How does an antibody grip a surface where charged and amide side chains are interspersed with small hydrophobic patches? Polar groups that leave water need new partners, while greasy ones need a close fit. That is the problem posed by this largely helical site on a CRS1/YhbY domain protein from Candidatus Kinetoplastibacterium.

Target: MYNTKNTETKNQKHNKLKITSHKLKPIVTISYKGFTLPVHKEIDVALKAHELIKIKINKKEKIEREEIINKICNDLNCTLIKSIGRIIVIYRENIE

Starting antibody Fv: VH: QVQLQQSGAELVRPGTSVKISCKASGYILIDMQLGWVKQRPGHGLEWIGDIFTFSGKTNYNEKFKGKATLTADTSSSTAYMQLSSLTSEDSAVYFCATNHNGKMYWGQGTTLTVSS VL: DIQMTQSSSSFSVSLGDRTTITCKASEDIDYFLAWFQQKPGNAPRLLISGISNLQTGVPSRFSGSGSGKDYTLSITSLQTEDVATYYCQQRYKSSKTFGGGTKLEIK

Predicted complex (target, then binder):
Amino acid sequence: MYNTKNTETKNQKHNKLKITSHKLKPIVTISYKGFTLPVHKEIDVALKAHELIKIKINKKEKIEREEIINKICNDLNCTLIKSIGRIIVIYRENIE
Amino acid sequence: QVQLQQSGAELVRPGTSVKISCKASGYILIDMQLGWVKQRPGHGLEWIGDIFTFSGKTNYNEKFKGKATLTADTSSSTAYMQLSSLTSEDSAVYFCATNHNGKMYWGQGTTLTVSS
Amino acid sequence: DIQMTQSSSSFSVSLGDRTTITCKASEDIDYFLAWFQQKPGNAPRLLISGISNLQTGVPSRFSGSGSGKDYTLSITSLQTEDVATYYCQQRYKSSKTFGGGTKLEIK
Repeated sequence: MYNTKNTETKNQKHNKLKITSHKLKPIVTISYKGFTLPVHKEIDVALKAHELIKIKINKKEKIEREEIINKICNDLNCTLIKSIGRIIVIYRENIE
Repeated sequence: QVQLQQSGAELVRPGTSVKISCKASGYILIDMQLGWVKQRPGHGLEWIGDIFTFSGKTNYNEKFKGKATLTADTSSSTAYMQLSSLTSEDSAVYFCATNHNGKMYWGQGTTLTVSS
Repeated sequence: DIQMTQSSSSFSVSLGDRTTITCKASEDIDYFLAWFQQKPGNAPRLLISGISNLQTGVPSRFSGSGSGKDYTLSITSLQTEDVATYYCQQRYKSSKTFGGGTKLEIK
């Protein structure tokens, strides 16, 4: 049950996830071929196993990387925690 | 689980503005991406845009830029949509929605009637 | 902007039958397609994302397929609770355009 005493803000939760992510290694790499169906499945499996994952996106153009990030968040129902260069951190909580 | 509660029905005059709220409750996380959908009778569904309530980043359907403004209050887990310069074409049911833990949750809808 | 066309506005089908609902995009959307179900008086319900990724709690009789510009939603062994309007949505561009909807009715 979530603690309601001086309830943690979304900013505070986001910052905790950012801090935790500093030590993560990328476990999925998106090649120049982009966000393909096999990559979609790979990321879904990784989110189910780890909830918070780091992904490397091997696209040189920022616009292409942003398009991929938006597609990931929409199709995998996850949240972007951090985006620096070719590295992103995404989060999806499992309730099972 | 997540519940989305929208503000109540609005009856407004043309040329005015309205602000519709969508409050999330239940198991609330910082990772909410909250979207808005318009449904007019006979016109189906239209995606208006979305907001990432933590970062404040917005994405808009180009059709709704200038019409809709999306904001959020991260401390209260509430998102807002302001519709400006209202016309009869803005009369519709408006839904908010979010993805959470692999499932999509919807508000109950807010009926907006723009009448002279 | 990407137009999404559902060529049939309504179908009448028999209980227990298999039916398909089609959706055509005006340009290639790869696999970034979602299907929604909506019953009168209710909010829409996401059934499928990424063409074929069935959402939690959606019966296995629903399936999706397609590529490029052409996509289908299949319902096998139609049940009475499947009477609804079905919408496709492209998630390739930020406009996230919906199709016009296809109303499914029982004969």

Every structure, gain, loss and tie here is computed rather than measured. Binder residues are marked VH or VL and numbered sequentially along each chain; unmarked residues are the target's. Each variant is built on and compared with the current lead, initially the starting Fv.

## VL 31

Is there any binding benefit from VL p.Tyr31Thr in CDR-L1?

None; it is a predicted liability. The tyrosine lies against Phe35, Thr36, Leu37 and His40 and hydrogen-bonds to the backbone of Phe35 and Thr36. Threonine, probably too small to cover this patch, yields no reliable pose.

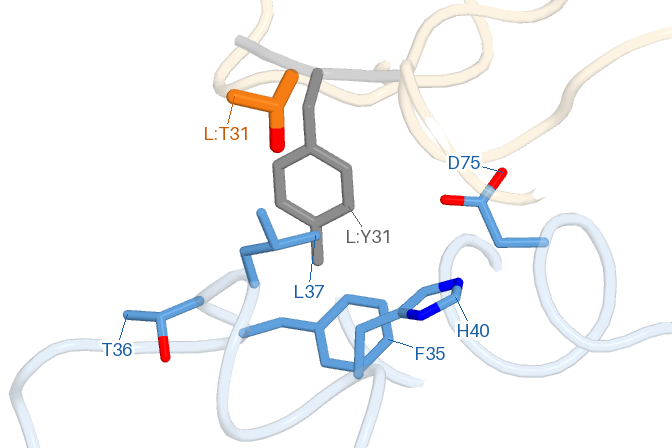
VL p.Tyr31Thr near Phe35, Thr36, Leu37 and His40, with the old side chain gray, the new orange and target residues blue. In every panel, a dashed line is a polar contact in that particular model; the discussion ignores those that don't recur across predictions.

## VH 101

How would you characterise VH p.Asn101Arg in CDR-H3?

Predicted binding is impaired. The asparagine rests on Glu93 and hydrogen-bonds to its backbone. Arginine could in principle pair with glutamate, but no dependable complex emerges; it may be too long.

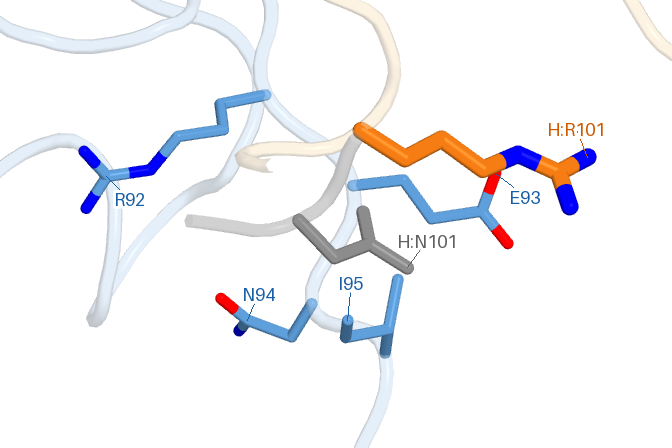
VH p.Asn101Arg near Arg92, Glu93 and Ile95.

## VH 52

Does VH p.Phe52Arg in CDR-H2 strengthen, weaken or preserve binding?

It preserves it, by this estimate. Packing moves from Cys73 to Leu80, and VH Lys57 gains a salt bridge with Glu66. The exchange seems even, and the current lead stays.

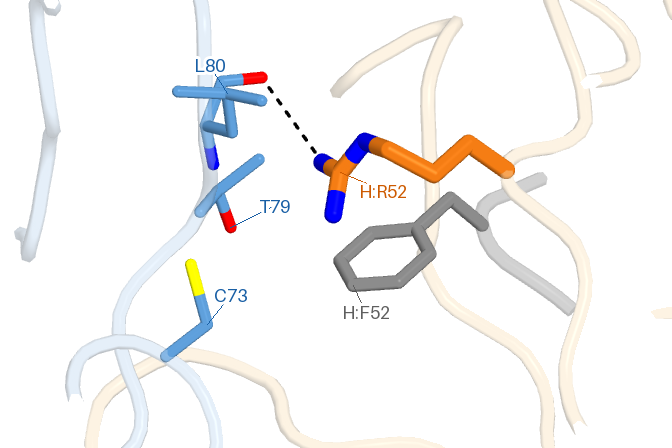
VH p.Phe52Arg near Cys73 and Leu80.

## VH 59

If we introduce VH p.Asn59Phe in CDR-H2, should the binder improve?

Yes, improvement is expected. Asparagine only grazes Asn70, whereas the ring lies across Glu66, Glu67 and Asn70, plausibly covering their carbon stems. The pose shifts: VH Gln33 bonds to the Asn70 backbone and VH Phe52 reaches Ile69 and Asn70, while VH Ile30 leaves Lys13 and Leu17. This becomes the current lead.

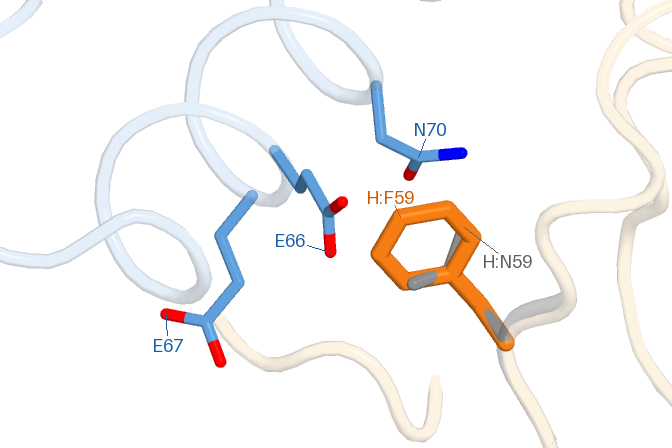
VH p.Asn59Phe near Glu66, Glu67 and Asn70, with the old binder overlaid on the new pose.

## VL 31 again

What is the binding consequence of VL p.Tyr31Phe?

Predicted binding is essentially unaltered. The backbone hydrogen bonds to Phe35 and Thr36 go, but packing on Thr36, Leu37 and His40 remains. Set beside threonine, this suggests the ring matters more than the hydroxyl. The current lead keeps tyrosine.

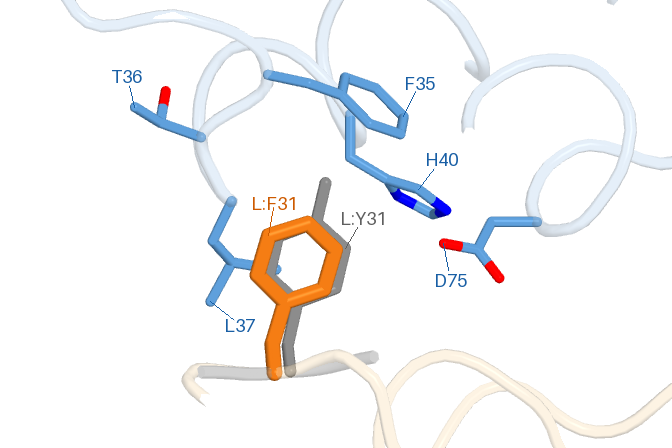
VL p.Tyr31Phe near Thr36, Leu37 and His40.

## VH 33

Does VH p.Gln33Ile in CDR-H1 bring any benefit?

None; it is a severe predicted liability. Glutamine hydrogen-bonds to Asn74 and the Asn70 backbone while touching Cys73. Isoleucine's side chain cannot make such bonds, which may explain why no convincing pose is found.

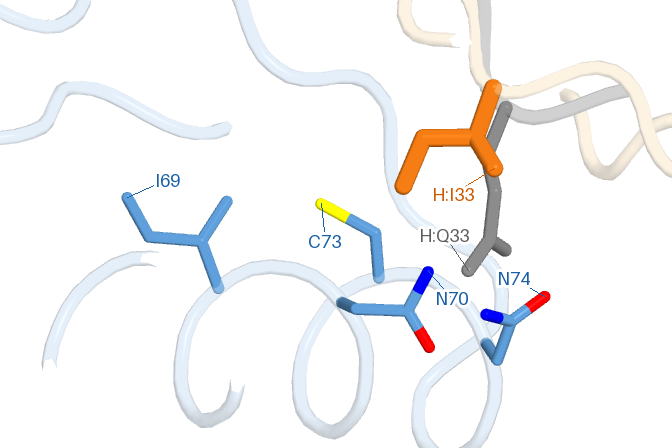
VH p.Gln33Ile near Asn70, Cys73 and Asn74.

## VH 52 again

How does VH p.Phe52Tyr fare?

Binding is predicted to suffer. Phenylalanine contacts Ile69, Asn70, Cys73 and Leu80; tyrosine hydrogen-bonds to Asn70 but abandons the other residues. VH Gln33 also loses Cys73 and its bond to the Asn70 backbone. The new bond apparently cannot repay these losses.

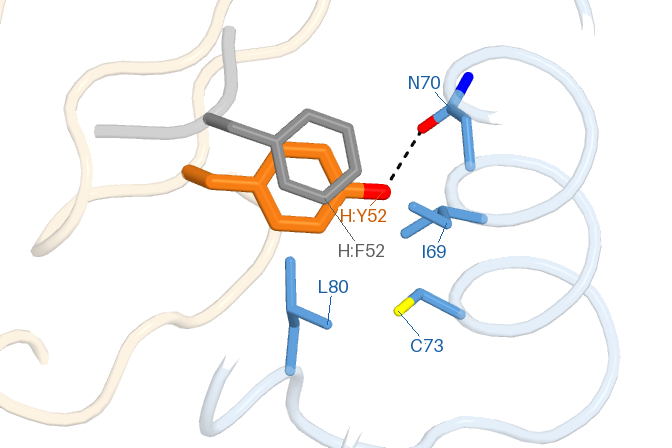
VH p.Phe52Tyr near Ile69, Asn70, Cys73 and Leu80.

## VH 59 and VL 92

What is your best estimate for VH p.Phe59Asn with VL p.Tyr92Glu in CDR-L3?

Binding weakens, by this estimate. Glutamate keeps the main-chain bond to Lys71 and adds a salt bridge with it, but asparagine surrenders the packing on Glu66, Glu67 and Asn70. Undoing the earlier gain is the likely cost, though the mutations are not separated here.

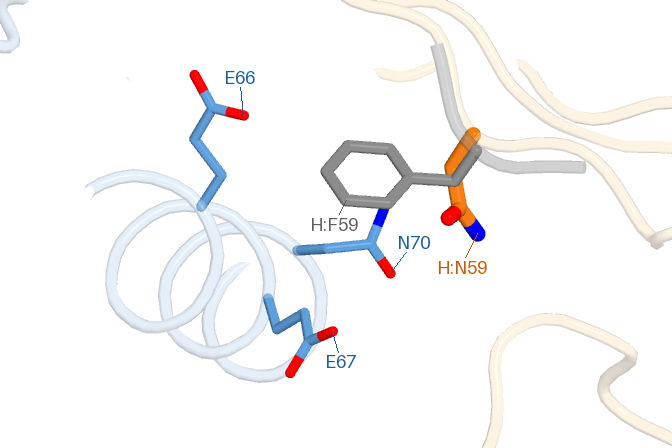
VH p.Phe59Asn near Glu66, Glu67 and Asn70.

## VL 91

Should we expect improvement from VL p.Arg91Leu in CDR-L3?

No, expect a steep decline. Arginine forms a salt bridge with Asp75 and hydrogen-bonds to the Asn74 backbone. Leucine can do neither, and no trustworthy pose remains, suggesting that this pairing anchors the interface.

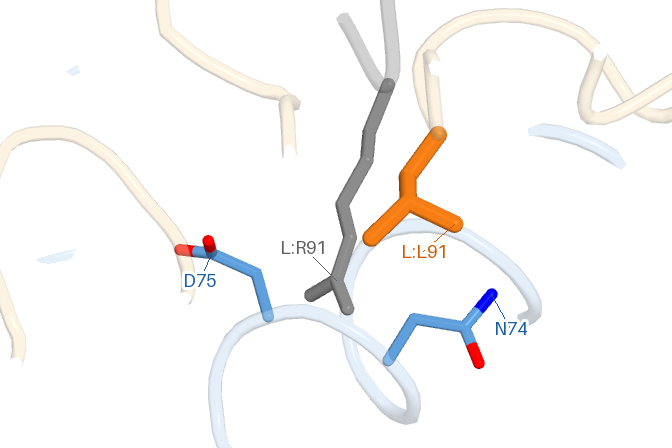
VL p.Arg91Leu near Asn74 and Asp75.

## VH 27 and VH 102

How would you summarise VH p.Tyr27Phe in CDR-H1 with VH p.Gly102Lys in CDR-H3?

Predicted binding is reduced. VH 27 loses its faint touch on Lys10. Glycine's backbone bond with Asn77 disappears, as do the VH Asn101 contacts with Glu93. A side chain may distort CDR-H3 here, but neither mutation is tested alone.

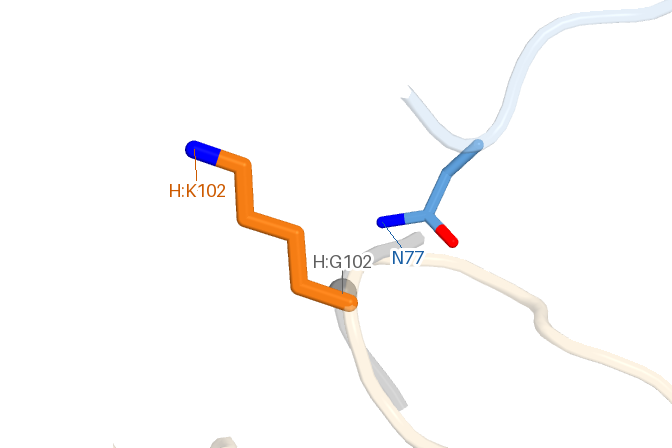
VH p.Gly102Lys near Asn77, with the old binder overlaid on the new pose.

## VH 26

Is anything gained by VH p.Gly26Arg in CDR-H1?

No, it is a predicted liability. Both residues merely brush Lys10, so the contacts do not explain the decline. Charge repulsion or lost glycine flexibility might contribute.

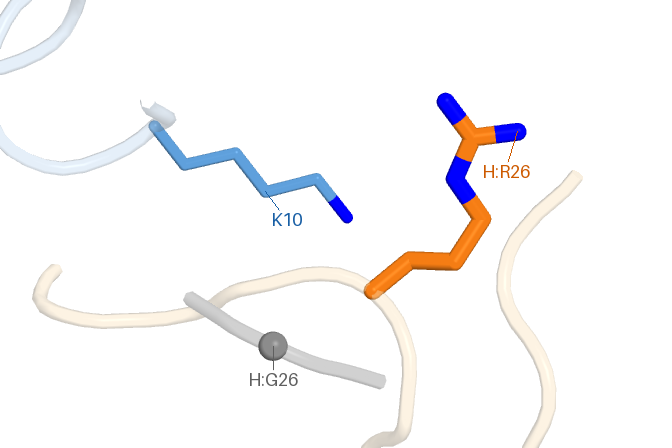
VH p.Gly26Arg near Lys10, with the old binder overlaid on the new pose.

## VL 92

How would you describe the effect of VL p.Tyr92Asp?

Predicted binding is about unchanged. The main-chain bond to Lys71 goes, and aspartate, shorter than glutamate, forms no salt bridge. VL Tyr31 loses its backbone bonds, and VH Gln33 trades a bond to Asn74 for one to Asn70. The current lead stands.

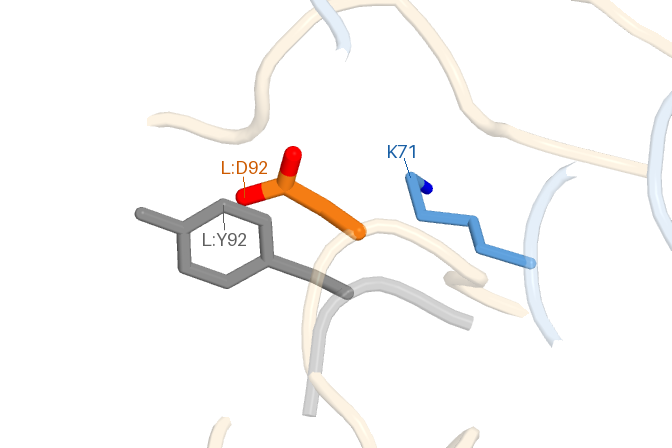
VL p.Tyr92Asp near Lys71.

## VH 52 and VL 49

Would VH p.Phe52Arg with the framework mutation VL p.Ser49Thr strengthen, weaken or preserve binding?

They strengthen it greatly, by this estimate. Arginine gives up Ile69, Asn70 and Cys73, keeps Leu80 and forms a salt bridge with Glu66. Threonine packs against Asp75 and bonds to its backbone, where serine hardly reached. VH Gln33 also engages Asn70 more fully.

Arginine alone was neutral, but before the pose shifted, so neither mutation can claim the credit. Both enter the current lead.

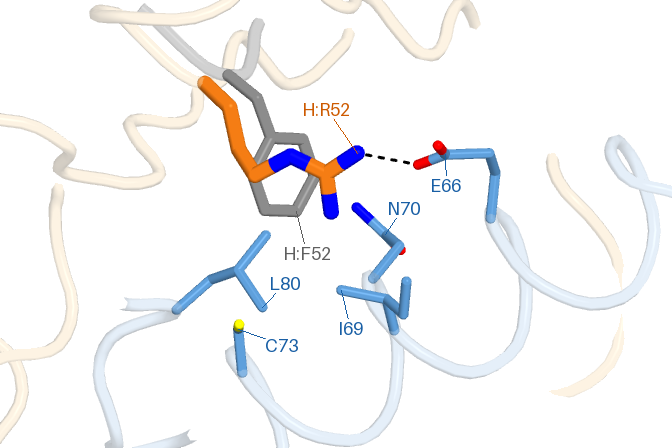
VH p.Phe52Arg near Glu66, Asn70 and Leu80.

## VH 99 and VL 32

If we combine VH p.Asn99Arg in CDR-H3 with VL p.Phe32Trp in CDR-L1, should binding improve?

No, expect a decline. Tryptophan extends beyond Phe35 and Lys71 to Thr36, Leu37 and His40. Arginine, however, replaces asparagine's close fit against Asn74 and Asn77 with a main-chain bond to Asn77. The pose shifts, and VH Gln33 loses the Asn70 backbone. Either larger side chain could be responsible.

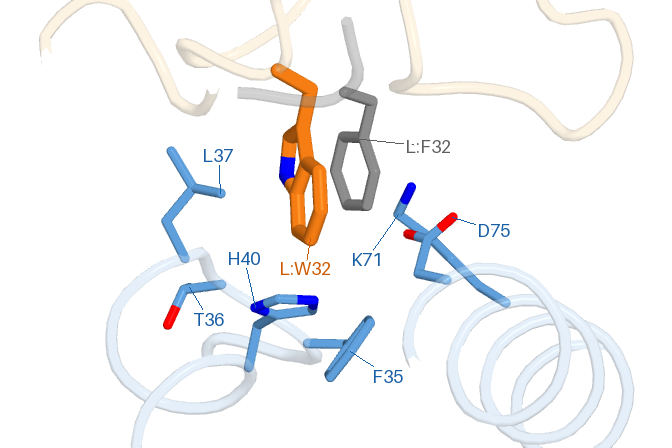
VL p.Phe32Trp near Phe35, Leu37, His40 and Lys71.

## VH 100

What follows from VH p.His100Ala in CDR-H3?

Predicted binding is enhanced. Both residues only skim Asn77 and Thr79, so direct contacts do not explain it. Less bulk may let the loop resettle: VH Asn99 gains Cys73 and a hydrogen bond to Asn74, while VH Asn101 trades Glu93 for Ile95. The current lead adopts alanine.

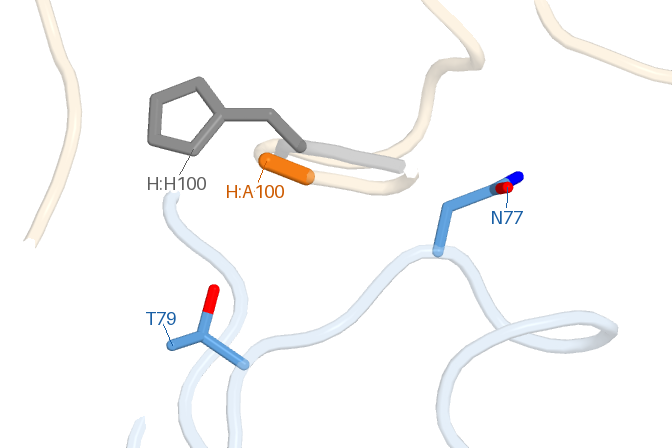
VH p.His100Ala near Asn77 and Thr79.

## VH 103

Does binding profit from VH p.Lys103Arg in CDR-H3?

No benefit and no harm are predicted. The charge is conserved, and both residues scarcely reach Asn77. VH Asn99 loses Cys73 at little apparent cost. Lysine stays.

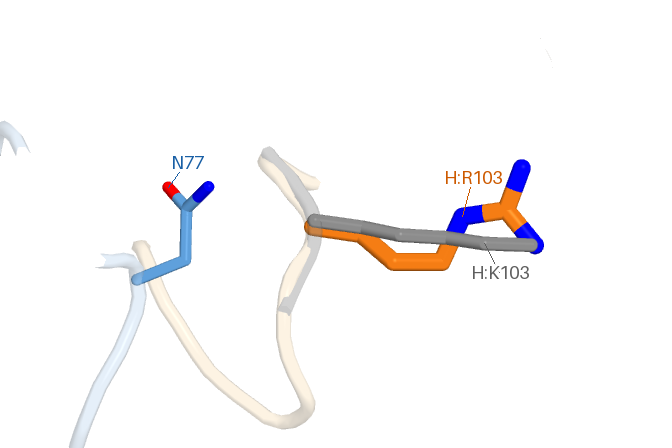
VH p.Lys103Arg near Asn77.

## VH 103 and VL 31

How would you characterise VH p.Lys103Arg together with VL p.Tyr31Phe?

Predicted binding is about the same. Arginine remains peripheral, while phenylalanine loses the bond to the Phe35 backbone but still covers Phe35, Thr36, Leu37 and His40. This echoes each mutation alone, and neither is kept.

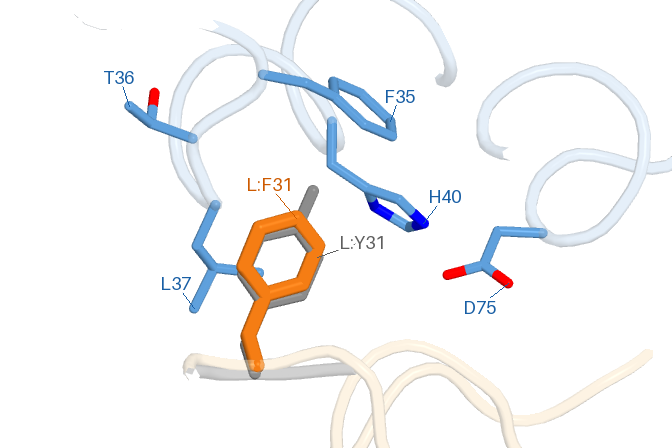
VL p.Tyr31Phe near Phe35, Thr36, Leu37 and His40.

## What the target wants

The best design carries VH p.Phe52Arg, p.Asn59Phe and p.His100Ala with VL p.Ser49Thr. Its modelled interface is confident, and its predicted binding far exceeds that of the starting Fv.

Its sequence: VH: QVQLQQSGAELVRPGTSVKISCKASGYILIDMQLGWVKQRPGHGLEWIGDIRTFSGKTFYNEKFKGKATLTADTSSSTAYMQLSSLTSEDSAVYFCATNANGKMYWGQGTTLTVSS VL: DIQMTQSSSSFSVSLGDRTTITCKASEDIDYFLAWFQQKPGNAPRLLITGISNLQTGVPSRFSGSGSGKDYTLSITSLQTEDVATYYCQQRYKSSKTFGGGTKLEIK

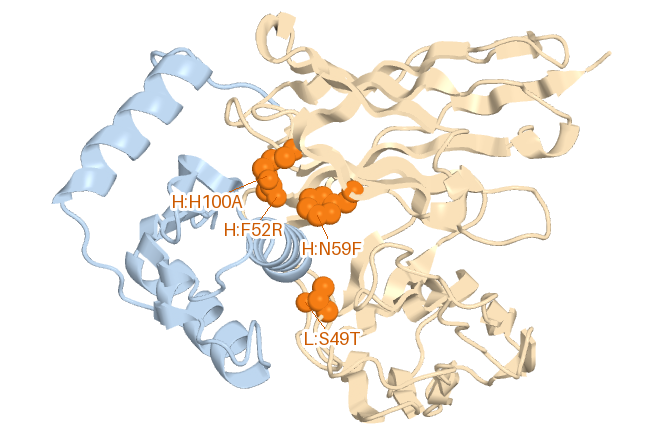
The final complex, with the target pale blue, the binder pale orange and mutated side chains as orange spheres.

The predictions favor polar partners for the stretch from Asn70 to Asn77: an amide at VH 33 for Asn70, arginine at VL 91 for Asp75, and the compact VH Asn99, Asn101 and Gly102 around Asn77, with little bulk at VH 100. They also favor an aromatic ring at VL 31, hydroxyl optional, against the Phe35 to His40 patch, and phenylalanine at VH 59 over Glu66, Glu67 and Asn70. VH Arg52 and VL Thr49, reaching Glu66 and Asp75 respectively, are favored as a pair.

The predictions argue against hydrophobic replacements at VH 33 or VL 91, a small residue at VL 31, tyrosine at VH 52, and arginine at VH 26 or VH 101. Enlarging VH 99 or VH 102 is also suspect, although each was tried only alongside another mutation.